User: The target is the AAA domain-containing protein from Rickettsia sp. MEAM1.

Target sequence: MFDRDITDYIKYSAKYYPMVTVTGPRQSGKTTLVKMIFSDKPYVSLEDIDIREFAQNDPRGFLSTYSQGAIIDEVQYCPNLFSYIQTKVDNDQIAGQFILTGS

Starting minibinder: QSVTYRLYVREYSDRQFTFYLRDDNGNPKEFRLTELDEDIEEDEVEELRKKIRKIKKKNKGNPKKAFLEIVFLFLEFINR

Advisor: All structures and binding effects here are computed predictions, not laboratory measurements.

User: How does Thr18→Ile + Glu35→Asp + Asp37→Tyr look for binding? The original binder residues respectively touch target Tyr9, pair backbones with target Thr23 and rest against target Pro25.

Advisor: Poor; predicted binding deteriorates, so the starting design remains the incumbent. The variant has no reliable placement on the target, and no single mutation can be blamed.

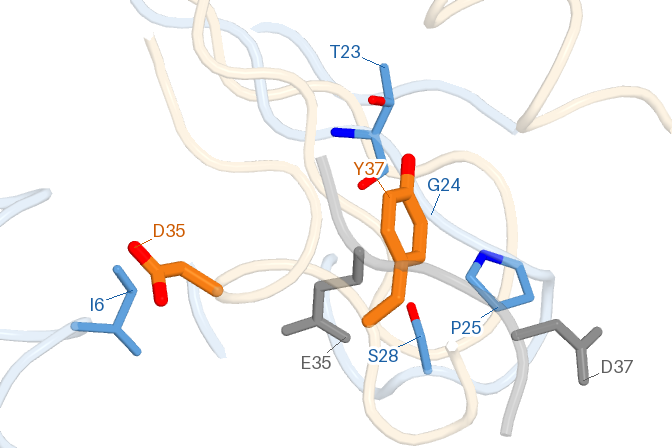
Glu35→Asp and Asp37→Tyr are overlaid on the earlier pose near target Thr23 and Pro25, with old side chains gray, new ones orange and target residues blue. The close-ups each come from a single predicted structure, whose polar contacts are dashed; the discussion ignores those that don't recur across predictions.

User: Binder Tyr20 hydrogen-bonds to target Tyr9 and touches Tyr17, while binder Glu35 pairs with target Thr23. Does Tyr20→Leu + Glu35→Phe represent an improvement?

Advisor: No, a predicted regression. The new contacts are uncertain. Leucine lacks tyrosine's hydroxyl and phenylalanine replaces a charge with a ring, but their effects cannot be separated.

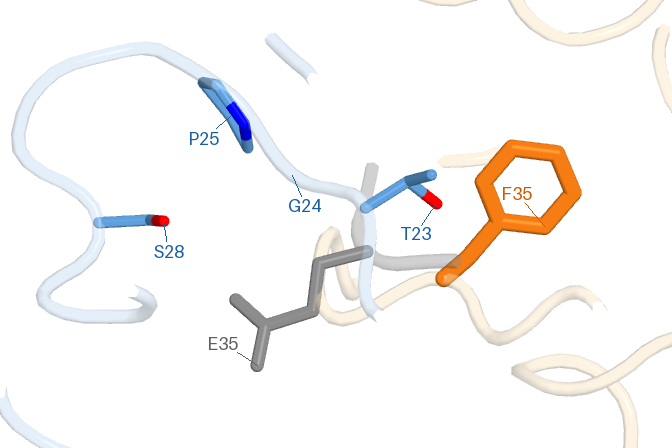
Glu35→Phe is shown with target Thr23, Gly24 and Pro25.

User: In the binder's loops, Pro28 lies against target Tyr16 and Tyr17, and Leu36 grazes target Pro25. Is Pro28→Glu + Leu36→Val tighter or looser than the incumbent?

Advisor: Looser, by prediction, with no dependable pose. Proline often sits well against aromatic rings and glutamate may substitute poorly, though valine could also contribute.

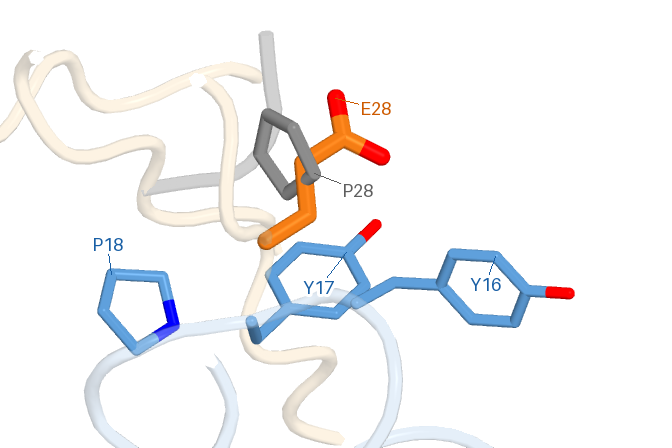
Pro28→Glu is overlaid on the earlier pose beside target Tyr16 and Tyr17.

User: Does Pro28→Ala + Glu30→Thr + Phe31→Ile favour binding or disfavour it? Beyond proline's tyrosine contacts, binder Glu30 touches target Met19 and hydrogen-bonds to Thr21. Binder Phe31 nestles among target Tyr9, Ser13, Tyr17 and Val20, pairing backbones with Met19 and Thr21.

Advisor: It disfavours binding in the model. The mutations alter the binder's third strand and the preceding loop together, and without a trustworthy pose the cause stays open.

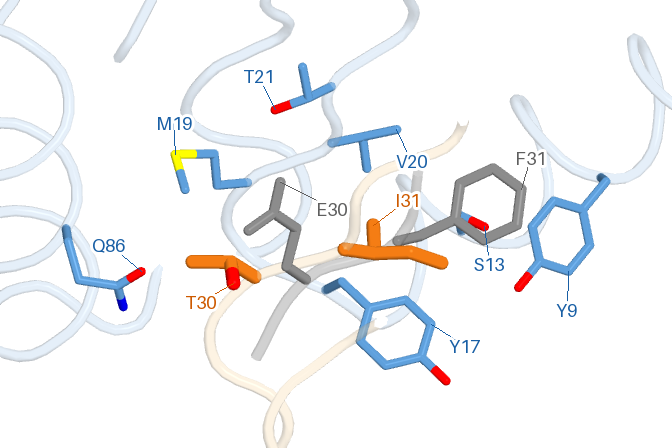
Phe31→Ile and Glu30→Thr appear with target Tyr9, Tyr17, Met19 and Thr21.

User: Does Glu30→Leu alone, at the contact with target Met19 and Thr21, leave affinity intact?

Advisor: No, predicted affinity drops. No clear arrangement emerges, so I can only suggest that a bulky, branched, nonpolar side chain fits poorly here.

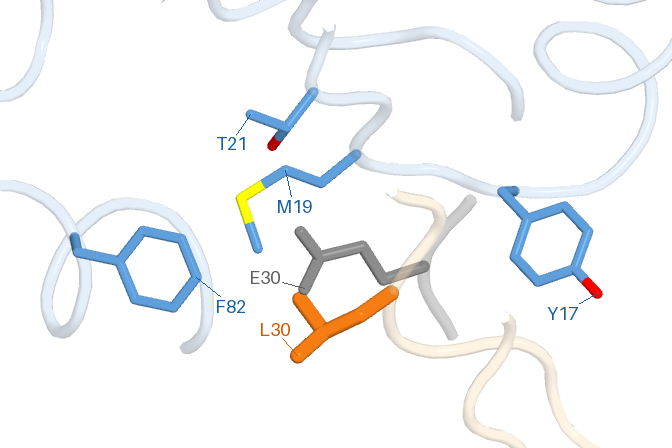
Glu30→Leu is shown with target Met19, Thr21 and Phe82.

User: Imagine the incumbent with only Tyr20→Leu + Phe31→Tyr, changing rings that both touch target Tyr9 and Tyr17. How would its affinity compare?

Advisor: Lower affinity is expected, and the pose is unresolved. The added hydroxyl at position 31 may be awkward to bury, but Tyr20→Leu also appears in an earlier losing variant.

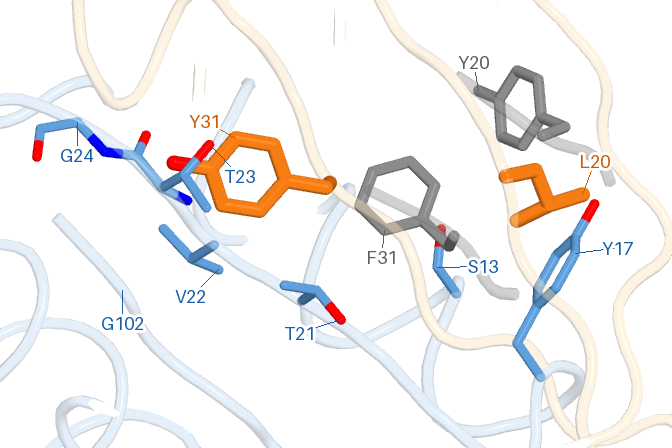
Phe31→Tyr and Tyr20→Leu are overlaid on the earlier pose, with target Ser13, Tyr17 and Thr21.

User: How does Phe31→Leu look by itself, replacing the ring that sits among target Tyr9, Ser13, Tyr17 and Val20?

Advisor: Poor; computed binding weakens, and the binder cannot be placed with confidence. Leucine is still hydrophobic, so the starting interface may depend on the ring's size or flat shape.

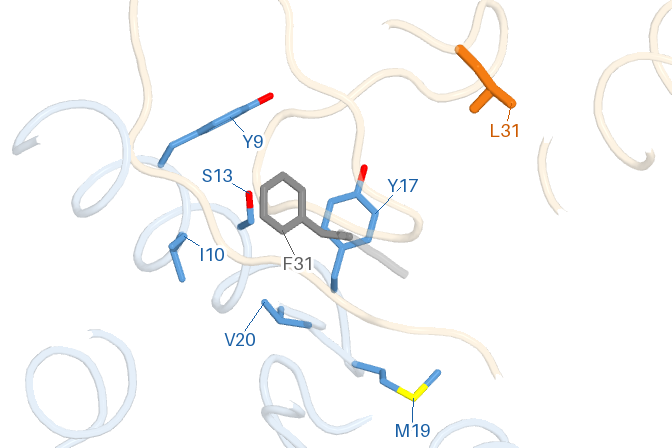
Phe31→Leu is overlaid on the earlier pose among target Tyr9, Ser13, Tyr17 and Val20.

User: Is Tyr20→Ile + Ile78→Met an improvement? The tyrosine contacts target Tyr9 and Tyr17, and the isoleucine, on the binder's second helix, touches target Gly24.

Advisor: No, the prediction is a regression. There are no reliable contacts to explain it, and either the lost ring or the more flexible methionine might matter.

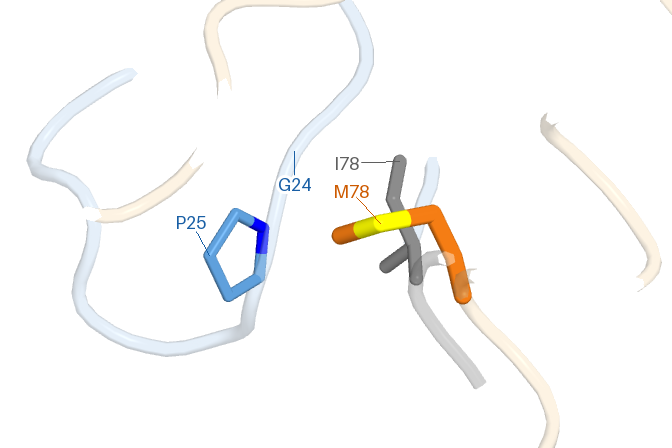
Ile78→Met is overlaid on the earlier pose near target Gly24 and Pro25.

User: Binder Pro28 meets target Tyr16 and Tyr17, and binder Lys29 forms a salt bridge with target Asp90. Is Pro28→Trp + Lys29→Ile tighter or looser?

Advisor: Looser in the model, with uncertain geometry, so the starting design still stands. Isoleucine cannot form a salt bridge, and replacing proline may loosen the loop, but neither effect is isolated.

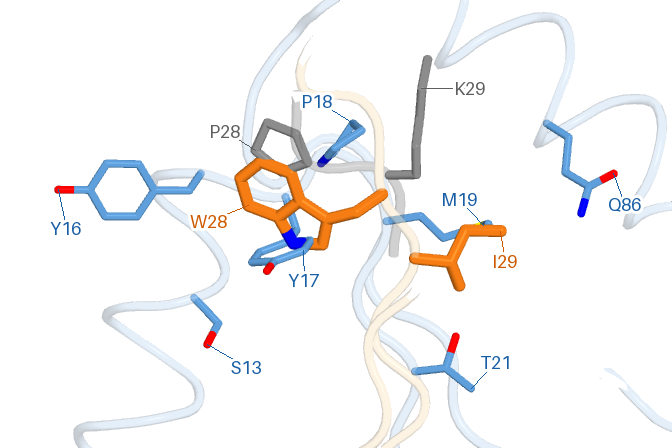
Pro28→Trp and Lys29→Ile are overlaid on the earlier pose near target Tyr16, Tyr17 and Gln86.

User: Thr18, on the binder's second strand, rests against target Tyr9. Does Thr18→Ile alone favour binding or disfavour it?

Advisor: It strongly favours predicted binding, and this variant becomes the incumbent. Ile18 only brushes target Ile6 and Tyr9, while binder Arg10 gains a hydrogen bond to that tyrosine. These contacts hardly explain so large a gain, though isoleucine may help settle the sheet against the target's helix. The first trial's loss now points to one or both of its other mutations.

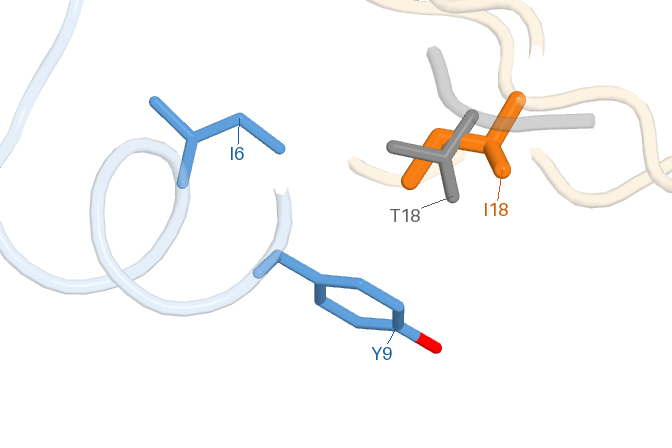
Thr18→Ile is shown with target Ile6 and Tyr9.

User: Binder Glu35 now touches target Met1 besides pairing with Thr23, and binder Leu75 has no consistent partner. Does Glu35→Gln + Leu75→Phe leave affinity intact?

Advisor: No, predicted affinity actually increases, and both mutations are kept. Gln35 retains those contacts and adds target Phe2. Phe75 reaches target Gln76 and Ser103, and binder Ile78 picks up target Thr23. The larger ring plausibly draws the second helix into the interface, although glutamine may share the credit.

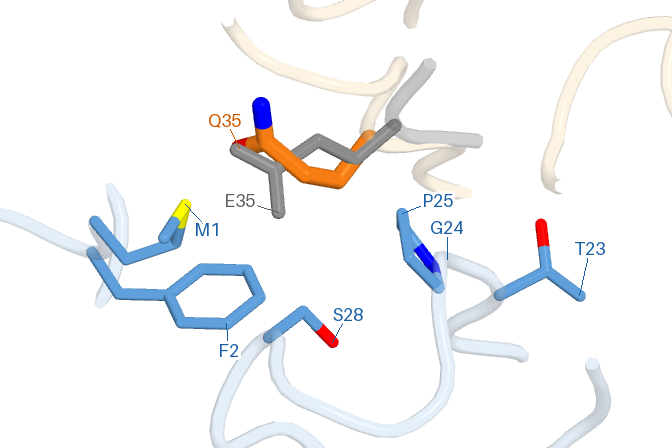
Glu35→Gln is shown with target Met1, Phe2 and Thr23.

User: Imagine adding Tyr20→Arg + Glu30→Ala + Val71→Leu. The tyrosine contacts target Tyr9 and Tyr17, the glutamate meets target Met19, Thr21 and Phe82, and the valine makes no lasting contact. How would affinity compare?

Advisor: Much higher, by prediction, and all three join the incumbent. Arg20 keeps target Tyr17 and Ala30 keeps target Met19, but the old side chains' hydrogen bonds disappear. Leu71 takes over the contact with target Phe82.

Elsewhere in the binder, Tyr5 hydrogen-bonds to target Asp90, the Lys29 backbone bonds to target Gln86, and Phe72 meets target Pro79, while Ile78 leaves target Thr23. Perhaps a small residue at 30 and a larger one at 71 let the helix seat better, but no mutation is tested alone.

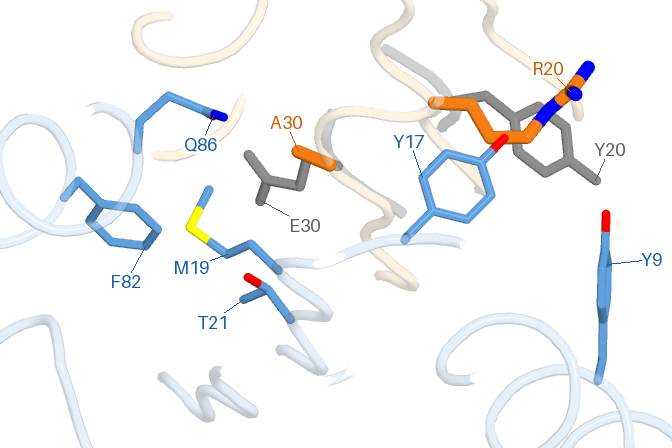
Glu30→Ala and Tyr20→Arg appear with target Tyr17, Met19 and Phe82.

User: How does Leu21→Ala + Asp37→Glu + Ile78→Leu look? The leucine skims target Tyr17 and Gln86, the aspartate touches target Pro25, and the isoleucine covers target Gly24 and Pro25.

Advisor: Poor; modelled binding deteriorates. Ala21 skims only target Tyr17, Glu37 keeps its contact, and Leu78 adds target Ser103. However, binder Lys29 loses its bond to target Gln86, and binder Leu33 loses target Ile10. Trimming Leu21 may remove support for the binder's sheet, though that is only an inference.

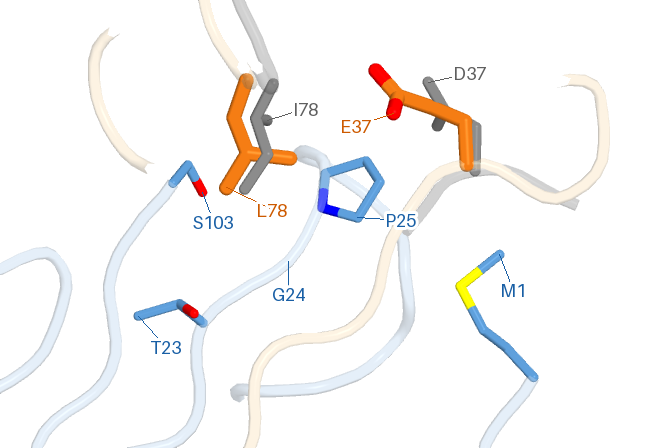
Ile78→Leu and Asp37→Glu appear with target Gly24, Pro25 and Ser103.

User: Does Asp37→Thr, in the loop touching target Pro25, represent an improvement?

Advisor: No; predicted binding is neither better nor worse, so Asp37 stays. Threonine touches the same proline, suggesting that this contact needs no negative charge.

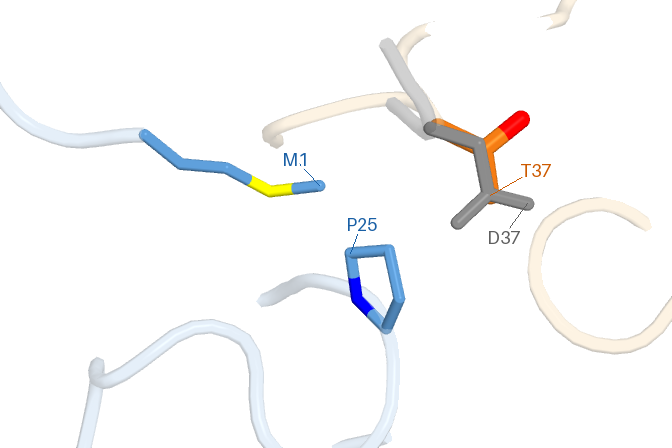
Asp37→Thr is shown with target Met1 and Pro25.

User: Binder Leu33 lies against target Phe2, Ile6 and Ile10 and pairs backbones with Thr21 and Thr23. Is Leu33→Phe tighter or looser?

Advisor: Neither; computed affinity roughly matches the incumbent's, and leucine stays. Phenylalanine makes the same contacts, so this hydrophobic patch seems to accept a ring without rewarding it.

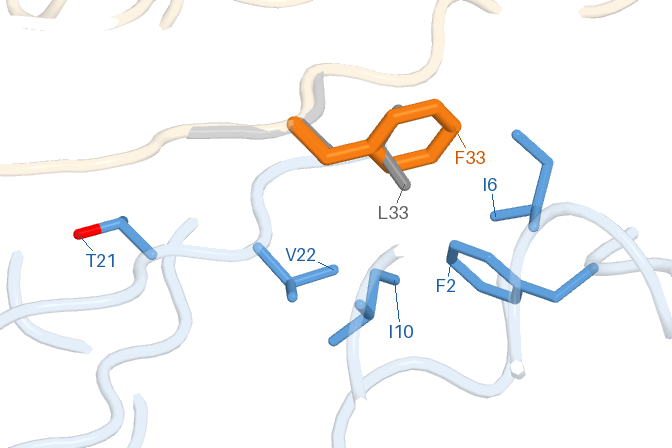
Leu33→Phe is shown with target Phe2, Ile6 and Ile10.

User: Does Lys29→Arg + Phe31→Ile favour binding or disfavour it? The lysine's backbone bonds to target Gln86, and the ring still sits among target Tyr9, Ser13, Tyr17 and Val20.

Advisor: Neither, the prediction suggests, so the incumbent holds. Arg29 forms a salt bridge with target Asp90 and bonds to its backbone, while Ile31 preserves the ring's contacts. Binder Tyr12, Leu33 and Phe75 lose target Tyr9, Phe2 and Thr23, respectively. Gains may offset losses, or this broader interface may tolerate a smaller hydrophobic residue better than the starting one does.

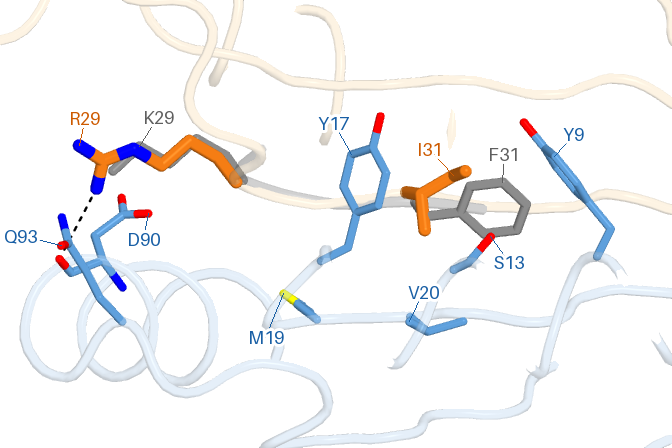
Phe31→Ile and Lys29→Arg appear with target Tyr9, Tyr17, Val20 and Asp90.

User: Does Phe31→Lys leave affinity intact? The phenylalanine occupies that same pocket and pairs backbones with target Met19 and Thr21.

Advisor: No, predicted affinity drops sharply. The binder shifts, and Lys31 pairs its backbone with target Arg4 instead. Binder Tyr12 loses target Ile6 and Tyr9, and binder Lys29 loses target Gln86. Burying a charge in this largely nonpolar pocket is probably too costly.

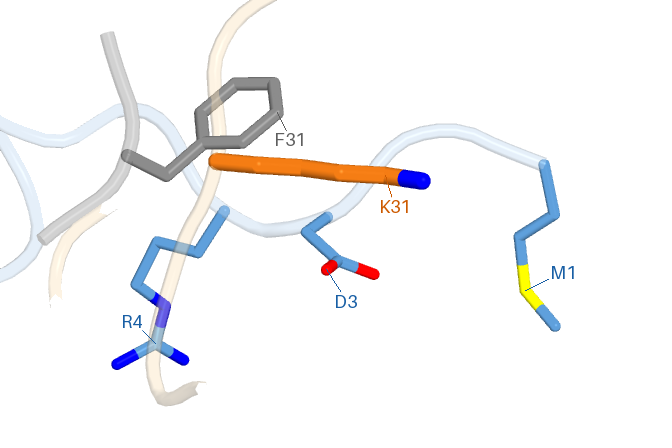
Phe31→Lys appears near target Met1, Asp3 and Arg4, with the old binder overlaid on the new pose.

User: Imagine the incumbent with Leu33→Phe + Leu68→Arg + Ile78→Leu. Leu33 touches target Phe2, Ile6 and Ile10; Leu68 touches target Phe82; and Ile78 touches target Gly24 and Pro25. How would affinity compare?

Advisor: Comparable affinity is predicted, and the mutations are not kept. Those contacts persist, Arg68 hydrogen-bonds to target Ser83, and Leu78 adds target Ser103. Binder Gln16 gains target Ile6, while binder Phe75 loses target Thr23. The added contacts apparently bring no net benefit.

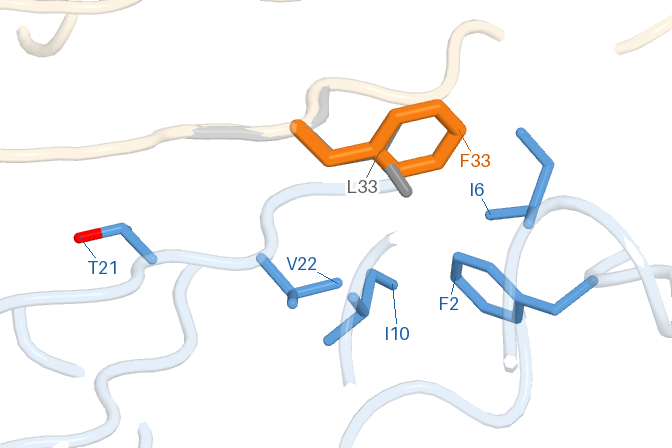
Leu33→Phe appears with target Phe2, Ile6, Ile10 and Val22.

User: Which design is best overall?

Advisor: The incumbent carrying Thr18→Ile + Tyr20→Arg + Glu30→Ala + Glu35→Gln + Val71→Leu + Leu75→Phe. It is predicted to bind far better than the start, with a confidently modelled interface.

Its sequence: QSVTYRLYVREYSDRQFIFRLRDDNGNPKAFRLTQLDEDIEEDEVEELRKKIRKIKKKNKGNPKKAFLEILFLFFEFINR

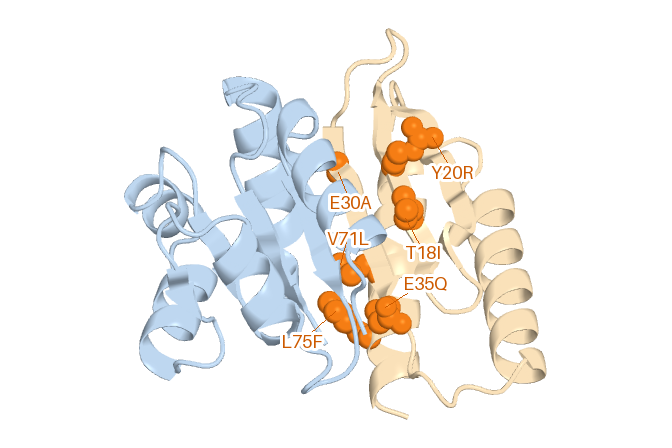
The whole final complex shows the target in pale blue and the binder in pale orange, with side chains that differ from the start as orange spheres.

User: What does this target want from a binder?

Advisor: The predictions favour a strand whose backbone, at binder positions 31, 33 and 35, pairs with target Met19, Thr21 and Thr23. Hydrophobic side chains anchor it: phenylalanine at 31, with isoleucine tolerated alongside Arg29 in the improved design, and leucine or phenylalanine at 33. On the neighbouring strand, isoleucine at 18, near target Tyr9, gives the clearest single gain.

They also favour a hydrophobic helix face, with binder Leu68 and Leu71 against target Phe82, binder Phe72 against target Pro79, and binder Phe75 near target Gln76 and Ser103. The binder's Arg20, Ala30, Gln35, Leu71 and Phe75 are supported only in combinations.

The predictions argue most strongly against lysine at 31, and also against leucine at 30 or 31 in the starting design. Replacing binder Pro28 or trimming Leu21 calls for caution, though neither is tested alone.